Side-chain requirements of a nanobody designed against a probable chorismate pyruvate-lyase

The target was a probable chorismate pyruvate-lyase from Acinetobacter baumannii. Its site comprised strands bearing hydrophobic, polar and charged side chains, together with neighbouring helices and loops. All structures and binding outcomes described here came from computation rather than measurement.

Target sequence: MRKRQPVLKQEKTLNPELKTWLYASGSLTQQLTELGGGKFSVKPFKEHFQRLTFADSQWMNMPHTHTSWVRETYLYGSDVEPWVKAKSIFPIQSLQKKARIFQHIGSKPIGLFLFQRTTPLCDRRVIRLPEGWTRQSCYTWHGCKFIVQETFLPAFEAFLYQQHDKELL

Starting nanobody: DVQLVESGGGLVQPGGSLRLSCVASGFTFSAFLMGWVRQAPGKGLEWVSEIYSSGSAFYADSVKGRFAISRDNAKNTLYLQMNRLKPEDTAVYYCARGEAAFFLVDYAGQGTQVTVSS

Structure prediction before any mutation:
């Protein structure tokens, strides 16, 4: 009983600015760059094929036997430590359907094209992972589906908390 | 407001060269993944090239060895040098801004026409 109370207390003490970031729309790149005083960099570190997890397959309404291309990237602001760990999941079937999406395998970047200002449909979930608070976004664009997962790491949360305290003083 | 303004397209004979430029404004250019996509008449969008904020560049197989992407972060300008042009390169070329972790285009310019014909 008592150990479960600390989990509920953590949820109640979630940094209000972090909560804003978890539900924010728009460019994370621009938002992180502004927060970091113009400093921003990105480091892709892992790319591989992987079967869709059962959870992702259900969220996308796709067979869990389908293969996806997965990319993992660290995003840096003004700190030496990364602020965000991003993971993108692109089902192969979404790349082969009517949406015109280009993909490259290996160390090459994989891109999706949303060339209009019209925002794709986005279904968002917020979860707590061991590494930090995480937002997951399931995008639907012309029948093409993909997931982007962004974990706000301890260095980011510490930076936000420090900035909040300075503004109060 | 985010703006991407392409220039440098035109009519050129096969084997010729063109240099496309894209001047960006309204955002921190140096932070973003930038790239070129093209659309041939009656066709879908085709990825051509992209360049990371670090300067690392990548190309579609169909243009590798003939095209060179570059960026000048001080001038907020993206470039595409296109050499040994072929009729198959005929398309509208769009400058695109991508979210840095994965190239997800959220803004593109109005495009510049490249026509390769004799």
């Amino acid at each position: 009983m008592r150990k479960r109370q600390p989990v509920l207390k953590q949820e109640k003490t979630l940094n209000p600015e972090l909560k804003t970031w978890l539900y924010a729309s728009g460019s994370l790149t621009q938002q992180l760059t502004e927060l970091g005083g113009g400093k921003f960099s990105v480091k892709p570190f892992k790319e591989h094929f992987q079967r869709l997890t059962f959870a992702d397959s259900q969220w996308m309404n796709m067979p869990h036997t389908h293969t996806s291309w997965v990319r993992e990237t660290y995003l840096y602001g003004s700190d030496v430590e990364p602020w965000v760990k991003a993971k993108s999941i692109f089902p192969i079937q979404s790349l082969q359907k009517k949406a015109r999406i280009f993909q490259h395998i290996g160390s090459k970047p994989i891109g999706l094209f949303l060339f209009q200002r019209t925002t794709p449909l986005c279904d968002r979930r917020v979860i707590r992972l061991p590494e930090g608070w995480t937002r997951q976004s399931c995008y639907t664009w012309h029948g093409c589906k993909f997931i982007v997962q962004e974990t706000f790491l301890p260095a980011f949360e510490a930076f936000l908390y420090q900035q909040h305290d300075k503004e109060l003083l | 407001d985010v703006q991407l303004v392409e220039s440098g397209g035109g009519l050129v004979q096969p084997g010729g060269s063109l240099r496309l430029s894209c001047v960006a404004s309204g955002f921190t250019f140096s932070a973003f993944l930038m790239g070129w996509v093209r659309q041939a008449p009656g066709k879908g969008l085709e990825w051509v090239s992209e360049i990371y904020s670090s300067g690392s560049a990548f190309y579609a197989d169909s243009v590798k060895g003939r095209f060179a992407i570059s960026r000048d972060n001080a001038k907020n300008t993206l470039y595409l040098q296109m050499n040994r042009l072929k009729p198959e390169d005929t398309a509208v070329y769009y400058c695109a801004r991508g979210e840095a972790a994965f190239f997800l285009v959220d803004y593109a310019g109005q495009g510049t026409q490249v026509t390769v014909s004799s």

Residues are numbered sequentially along each chain, without an antibody numbering scheme. Each candidate was made from and compared with the baseline, the best design up to that point, which was initially the starting nanobody. Edits always refer to the binder, and the residues that an edited position touched belong to the target.

The first candidate, F58N+F102S, replaced F58, which lay against target K108 and P109, and F102, which rested on V148. The modelled interface improved, and this became the baseline. N58 only grazed I110, S102 kept the V148 contact, and binder L104 reached target Y139. A smaller residue at 102 may have let the binder's loop settle against the strands, although neither edit was isolated.

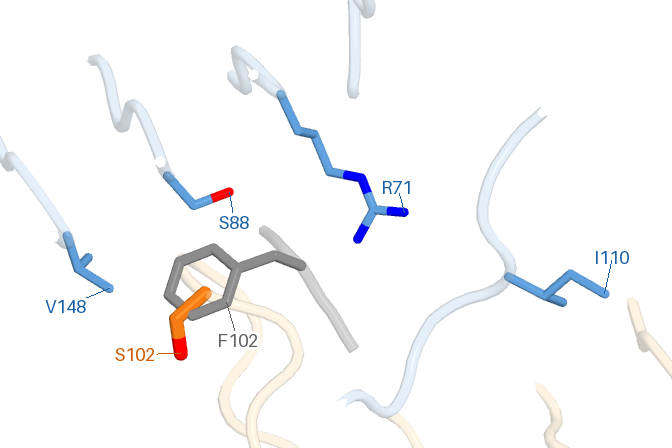
F102S is shown with target R71, S88 and V148, the old side chain in gray, the new in orange and target residues in blue. Here and below, any dashes link polar atoms that lie close in one sampled model; a bond that most other predictions lack is treated as absent in the text.

In F103A+D106H, the edits fell on F103, which leaned on target R71, and D106, which brushed S27, R117 and T118. This candidate scored below the baseline. In a shifted pose, both new residues made only marginal contact, and binder Y52 gained a hydrogen bond to target R71. An aromatic ring offers arginine a broad surface that alanine cannot, which may account for the loss.

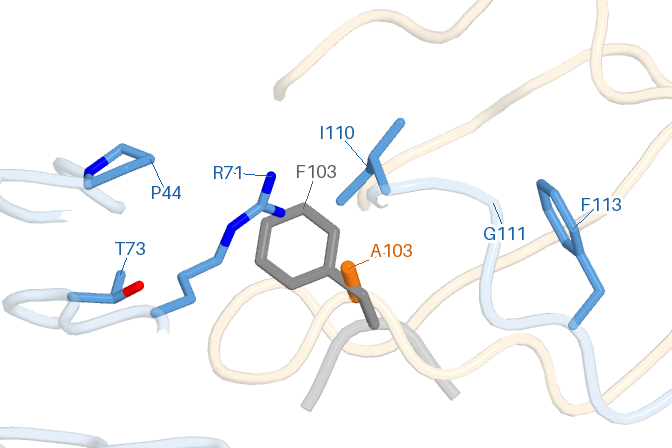
F103A is shown among target P44, R71 and T73.

Y52F+A101S+V105W altered three loosely engaged residues: Y52 had no steady partner, A101 skimmed a patch including target L75 and E150, and V105 brushed L112, L114 and Q116. Predicted affinity increased, and all three edits were carried forward. The pose moved, placing F52 on V42 and P44 and letting S101 hydrogen-bond to E150. W105 lay against G111, L112, F113 and F115, with backbone hydrogen bonds to L112 and L114, while binder E50 formed a salt bridge with target R71. Rings on nonpolar surfaces and a hydroxyl beside a carboxylate could each have contributed.

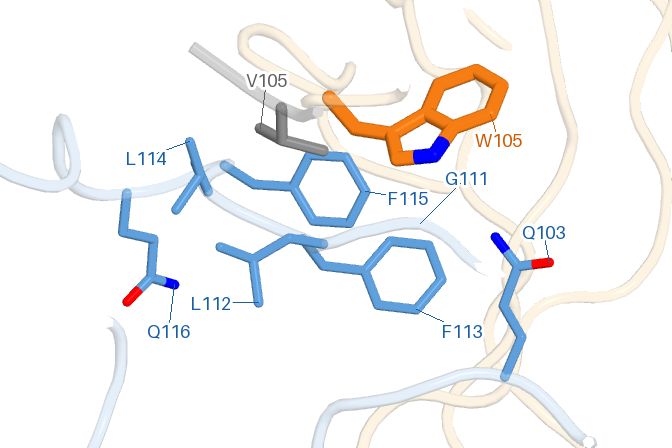
V105W appears beside the target segment from G111 to Q116.

Next came A100G+S102F, at positions touching target V42 and V148, respectively. The predicted effect was strongly negative. G100 made a backbone hydrogen bond to T29 and F102 covered F146 and V148, but the pose shifted and binder W47, E50 and N58 lost their packing against target P109. The larger ring may have displaced the binder, or glycine may have loosened its loop.

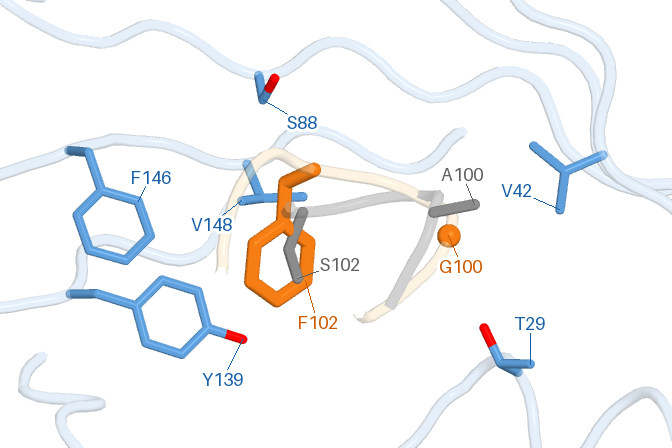
A100G+S102F is drawn with target T29, V42, F146 and V148.

N58F+S101A replaced N58, then resting on target P109, and S101, the partner of E150. The modelled interface deteriorated sharply. F58 met K108, while A101 touched L75 and bonded through its backbone to S88. The E150 hydrogen bond disappeared, as did the salt bridge from binder E50 to target R71. The new contacts probably could not compensate for these polar losses.

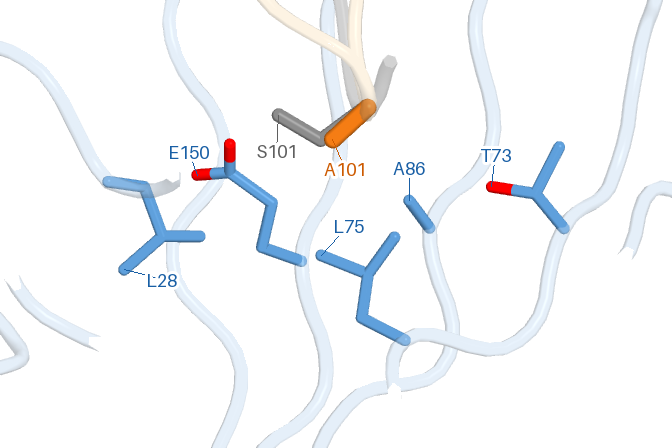
S101A is shown with target T73, L75, A86 and E150.

In S54M+A57T, the outgoing S54 grazed target V42 and A57 had no steady contact. The candidate scored above the baseline and replaced it. M54 settled against S41, T57 remained unengaged, and the backbone of binder A100 gained a hydrogen bond to target T73. Methionine's longer reach is a plausible cause, though an indirect contribution from T57 cannot be excluded.

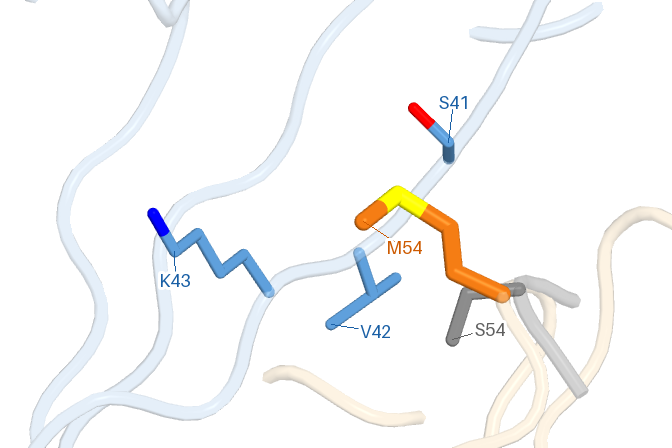
S54M appears alongside target S41, V42 and K43.

S53N+S102I+W105G changed S53, which hydrogen-bonded to the backbone of target V42, S102 on V148, and W105, which by now only brushed L114. Predicted affinity decreased greatly. In an altered pose, N53 bonded to the backbones of F40 and V42, I102 stayed on V148, and G105 made only faint contacts. Binder A100 and F103 lost their interactions with target T73, suggesting that bulk at 102 or flexibility at 105 had unseated the loop.

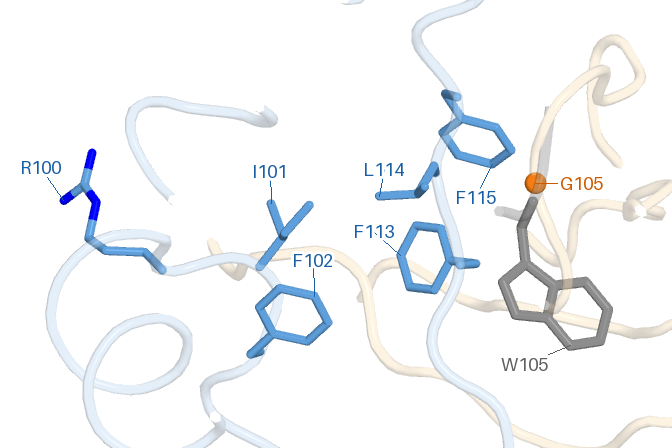
W105G is drawn with target F113, L114 and F115.

S53Y+F103V+W105F also changed S53 and W105, along with F103, which lay on target R71 and T73. It scored far below the baseline. Y53 found no steady partner and V103 made only glancing contacts, although F105 engaged L112 and F113. As the pose shifted, binder F52 left target V42 and P44, and the salt bridge to target R71 broke. Tyrosine may have been too large for the serine's place, and valine too short for the ring's.

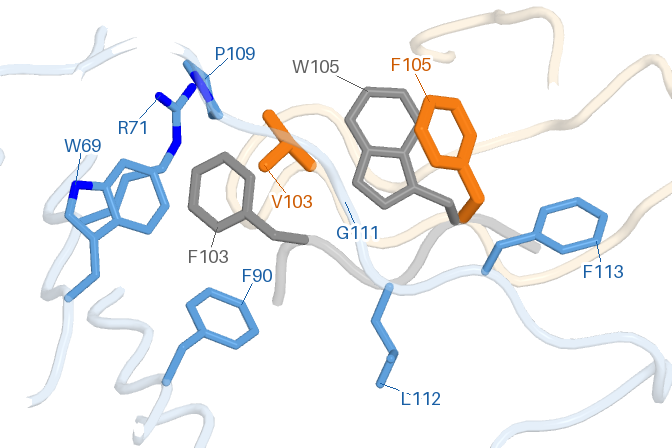
F103V+W105F is shown with target R71, P109, L112 and F113.

E50A+F52L+Y107H replaced E50, which paired with target R71 but sat near the like-charged E47, F52 on V42 and P44, and Y107, which skimmed F115. The modelled interface deteriorated severely. A50 and H107 had no stable contacts, L52 merely grazed R71, and the repositioned binder lost its hold on target S41 and V42. Any relief of charge repulsion was apparently outweighed by the lost salt bridge and packing.

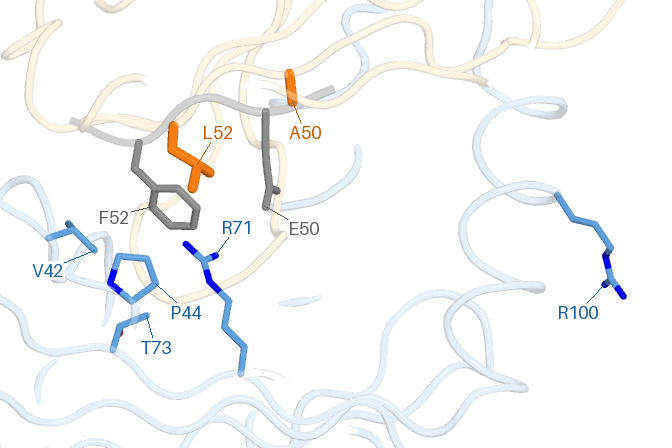
E50A+F52L appears with target V42, P44 and R71.

In M54S+S101A, the residues replaced were those contacting target S41 and E150. The predicted effect was negative. S54 bonded to the backbone of V42, A101 touched L75, and binder A100 lost its bond to target T73. Both candidates carrying S101A had thus surrendered the E150 hydrogen bond and fallen behind, which suggested a role for the hydroxyl without isolating it.

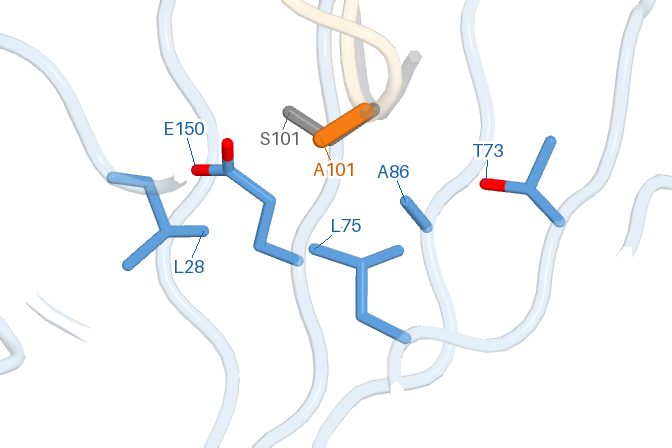
S101A is drawn among target L28, T73, L75 and E150.

E99Y+S101N+D106T involved E99, which hydrogen-bonded to target S27 and T29 and to the backbones of L28 and T29, S101 on E150, and the unengaged D106. The candidate scored far below the baseline, and its placement was too uncertain to assign contacts. Tyrosine probably could not reproduce the carboxylate's hydrogen bonds, though the other edits may also have mattered.

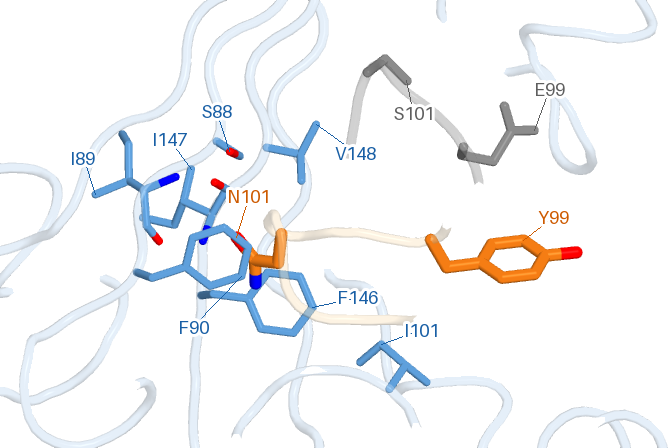
E99Y+S101N is laid onto the earlier design's pose, with target S88, F90, F146 and V148.

M54G+W105G put glycine in place of M54, which rested on target S41, and W105, in light contact with L114. Predicted affinity decreased steeply. G54 had no steady contact, G105 made a backbone hydrogen bond with L114, and the bond from binder A100 to target T73 was lost. The glycines may have both removed useful surface and made the loops harder to hold in shape.

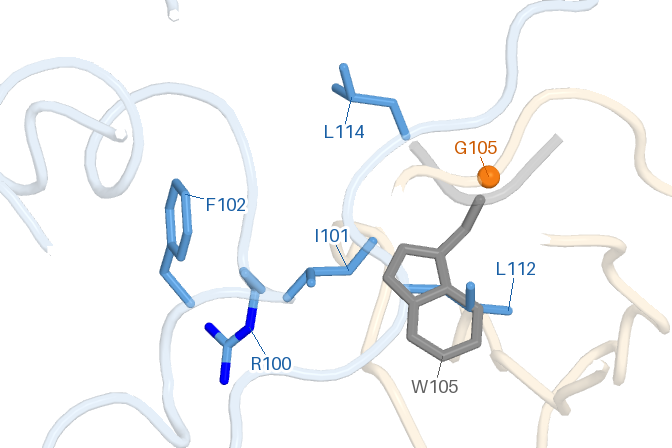
W105G is shown with target F102, L112 and L114.

S53N+S102M+W105G returned to the residues contacting target V42, V148 and, lightly, L114. The modelled interface deteriorated markedly. N53 engaged F40, S41 and V42, M102 spread across Y139, F146 and V148, and G105 hardly met the target. Meanwhile binder L104 lost target Y139, and binder A100 and F103 lost target T73. Methionine may have gained its contacts at its neighbours' expense.

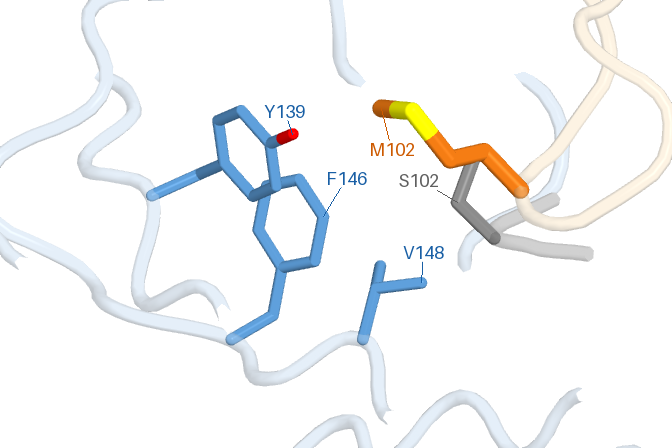
S102M appears with target Y139, F146 and V148.

F32N+F52I exchanged two rings, F32 on target T29 and F52 on V42 and P44. The predicted effect was large and negative, and no reliable pose emerged. Together with the earlier F52L candidate, this suggested that branched aliphatic residues substitute poorly at 52, although the loss of F32 could equally have been responsible here.

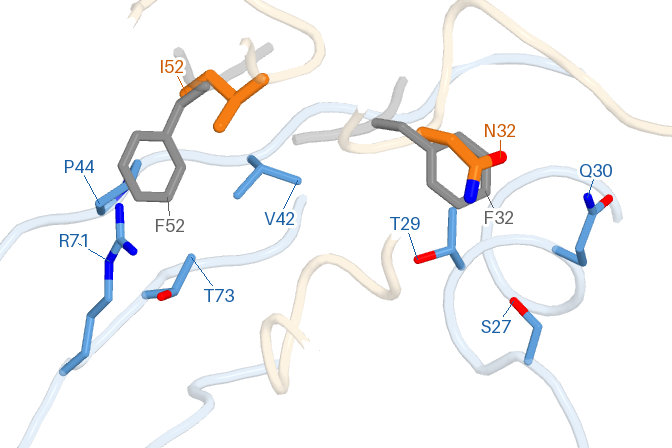
F32N+F52I is drawn with target T29, Q30, V42 and P44.

In S102Y+W105V, the outgoing serine touched target V148 and the tryptophan skimmed L114. The result scored far below the baseline. V105 still brushed L114, and Y102 contacted S88, F90, F146 and V148, but binder S101 and A100 lost their hydrogen bonds to target E150 and T73. Once more, a large residue at 102 appeared to disturb the adjacent polar contacts.

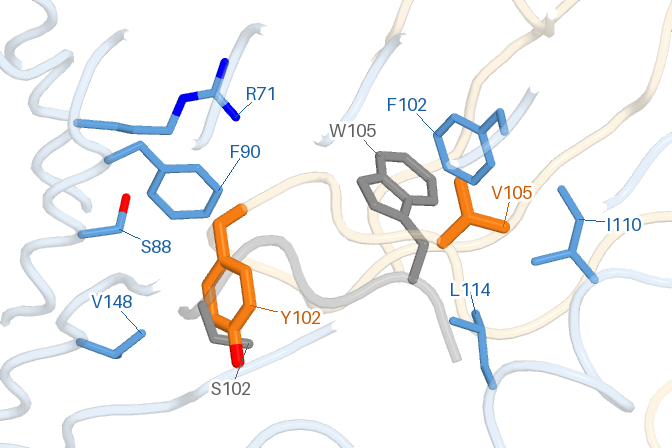
S102Y+W105V is shown with target S88, F90, L114 and V148.

F52R+S101R introduced arginines where F52 met target V42 and P44 and S101 met E150. Predicted affinity decreased substantially, and the binder could not be placed with confidence. Although arginine can pair with glutamate, it may have been too long for the space beside target E150, and its charge would be poorly suited to the valine and proline surface.

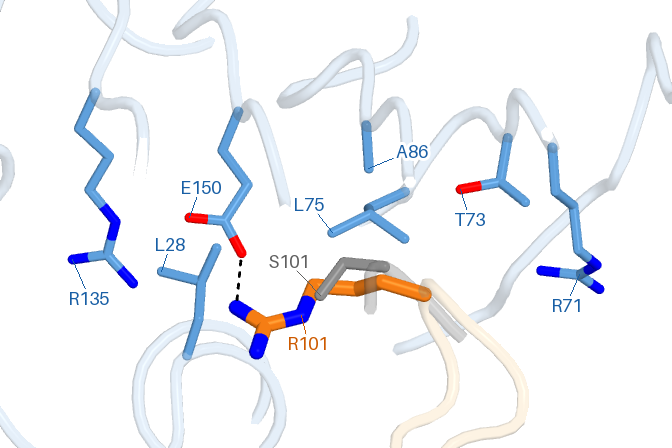
S101R appears among target R71, L75, R135 and E150.

T28V+D106S altered T28, which lay against target T33, and D106, which lacked a steady partner. The predicted effect was strongly negative, with no dependable pose to inspect. The baseline's contacts did not explain so large a response to such modest edits.

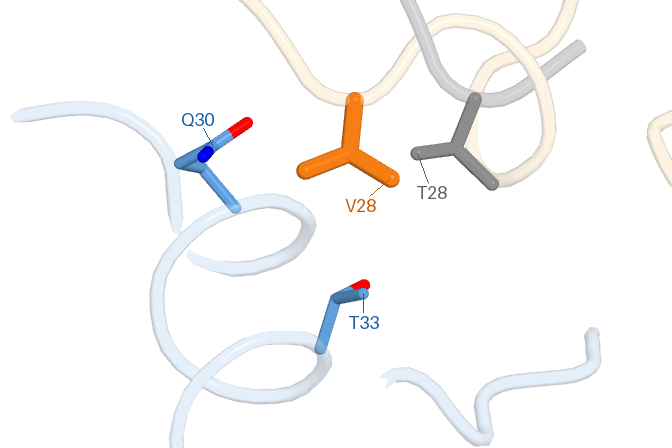
T28V is drawn beside target Q30 and T33.

E99S+Y107L replaced the glutamate bonded to target S27, L28 and T29 and the tyrosine that grazed F115. This candidate scored far below the baseline, and its position on the target remained unresolved. Serine is short and uncharged, so it presumably could not sustain the glutamate's network, though Y107L may have shared in the loss.

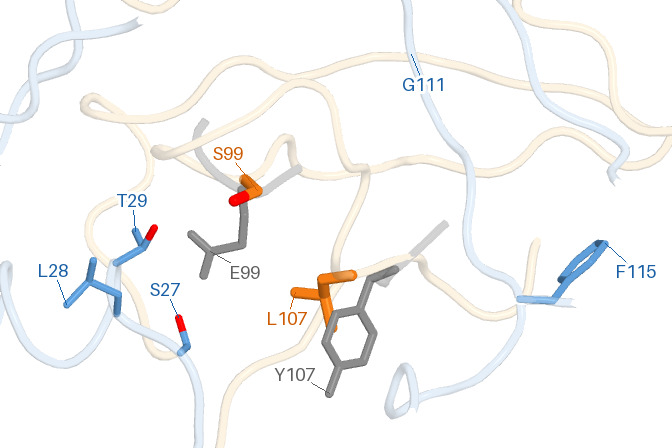
E99S+Y107L is shown with target S27, L28, T29 and F115.

The best design overall was therefore the sixth candidate, carrying Y52F+S54M+A57T+F58N+A101S+F102S+V105W. It scored far above the starting nanobody, and its interface was predicted with confidence.

Final nanobody: DVQLVESGGGLVQPGGSLRLSCVASGFTFSAFLMGWVRQAPGKGLEWVSEIFSMGSTNYADSVKGRFAISRDNAKNTLYLQMNRLKPEDTAVYYCARGEASSFLWDYAGQGTQVTVSS

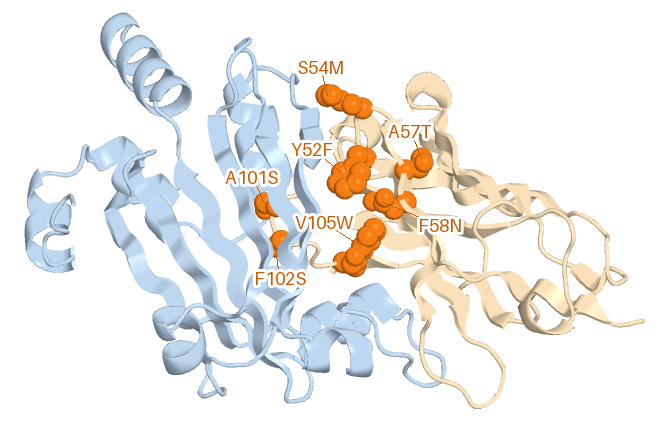
The whole final complex is shown with the target in pale blue, the binder in pale orange and side chains that differ from the start as orange spheres.

Taken together, the predictions favored an interface carried by the binder loop from 99 to 104. They favored a carboxylate at 99 for target S27 to T29, alanine at 100 against target V42 with its backbone bonded to T73, and a small hydroxyl at 101 for target E150. Serine was preferred at 102, beside target V148, and a ring at 103, over target R71 and T73, while the unedited binder L104 covered target Y139 and F146. A second patch paired binder E50 with target R71 and set binder F52, S53 and M54 along target S41 to P44, supplying a nonpolar ring, a small hydrogen-bond donor and a long, flexible side chain.

The predictions also favored retaining binder T28, F32, W105, D106 and Y107, although the last three made little or no final contact. They disfavored bulk at 102, glycine at 54, 100 or 105, replacement of the serines at 53 and 101, and loss of the acids at 50 and 99 or the rings at 52 and 103. Because edits always came in groups, these preferences remain inferences. Across the series, extra contacts at one position were no advantage in the models when they came at the cost of neighbouring hydrogen bonds and packing.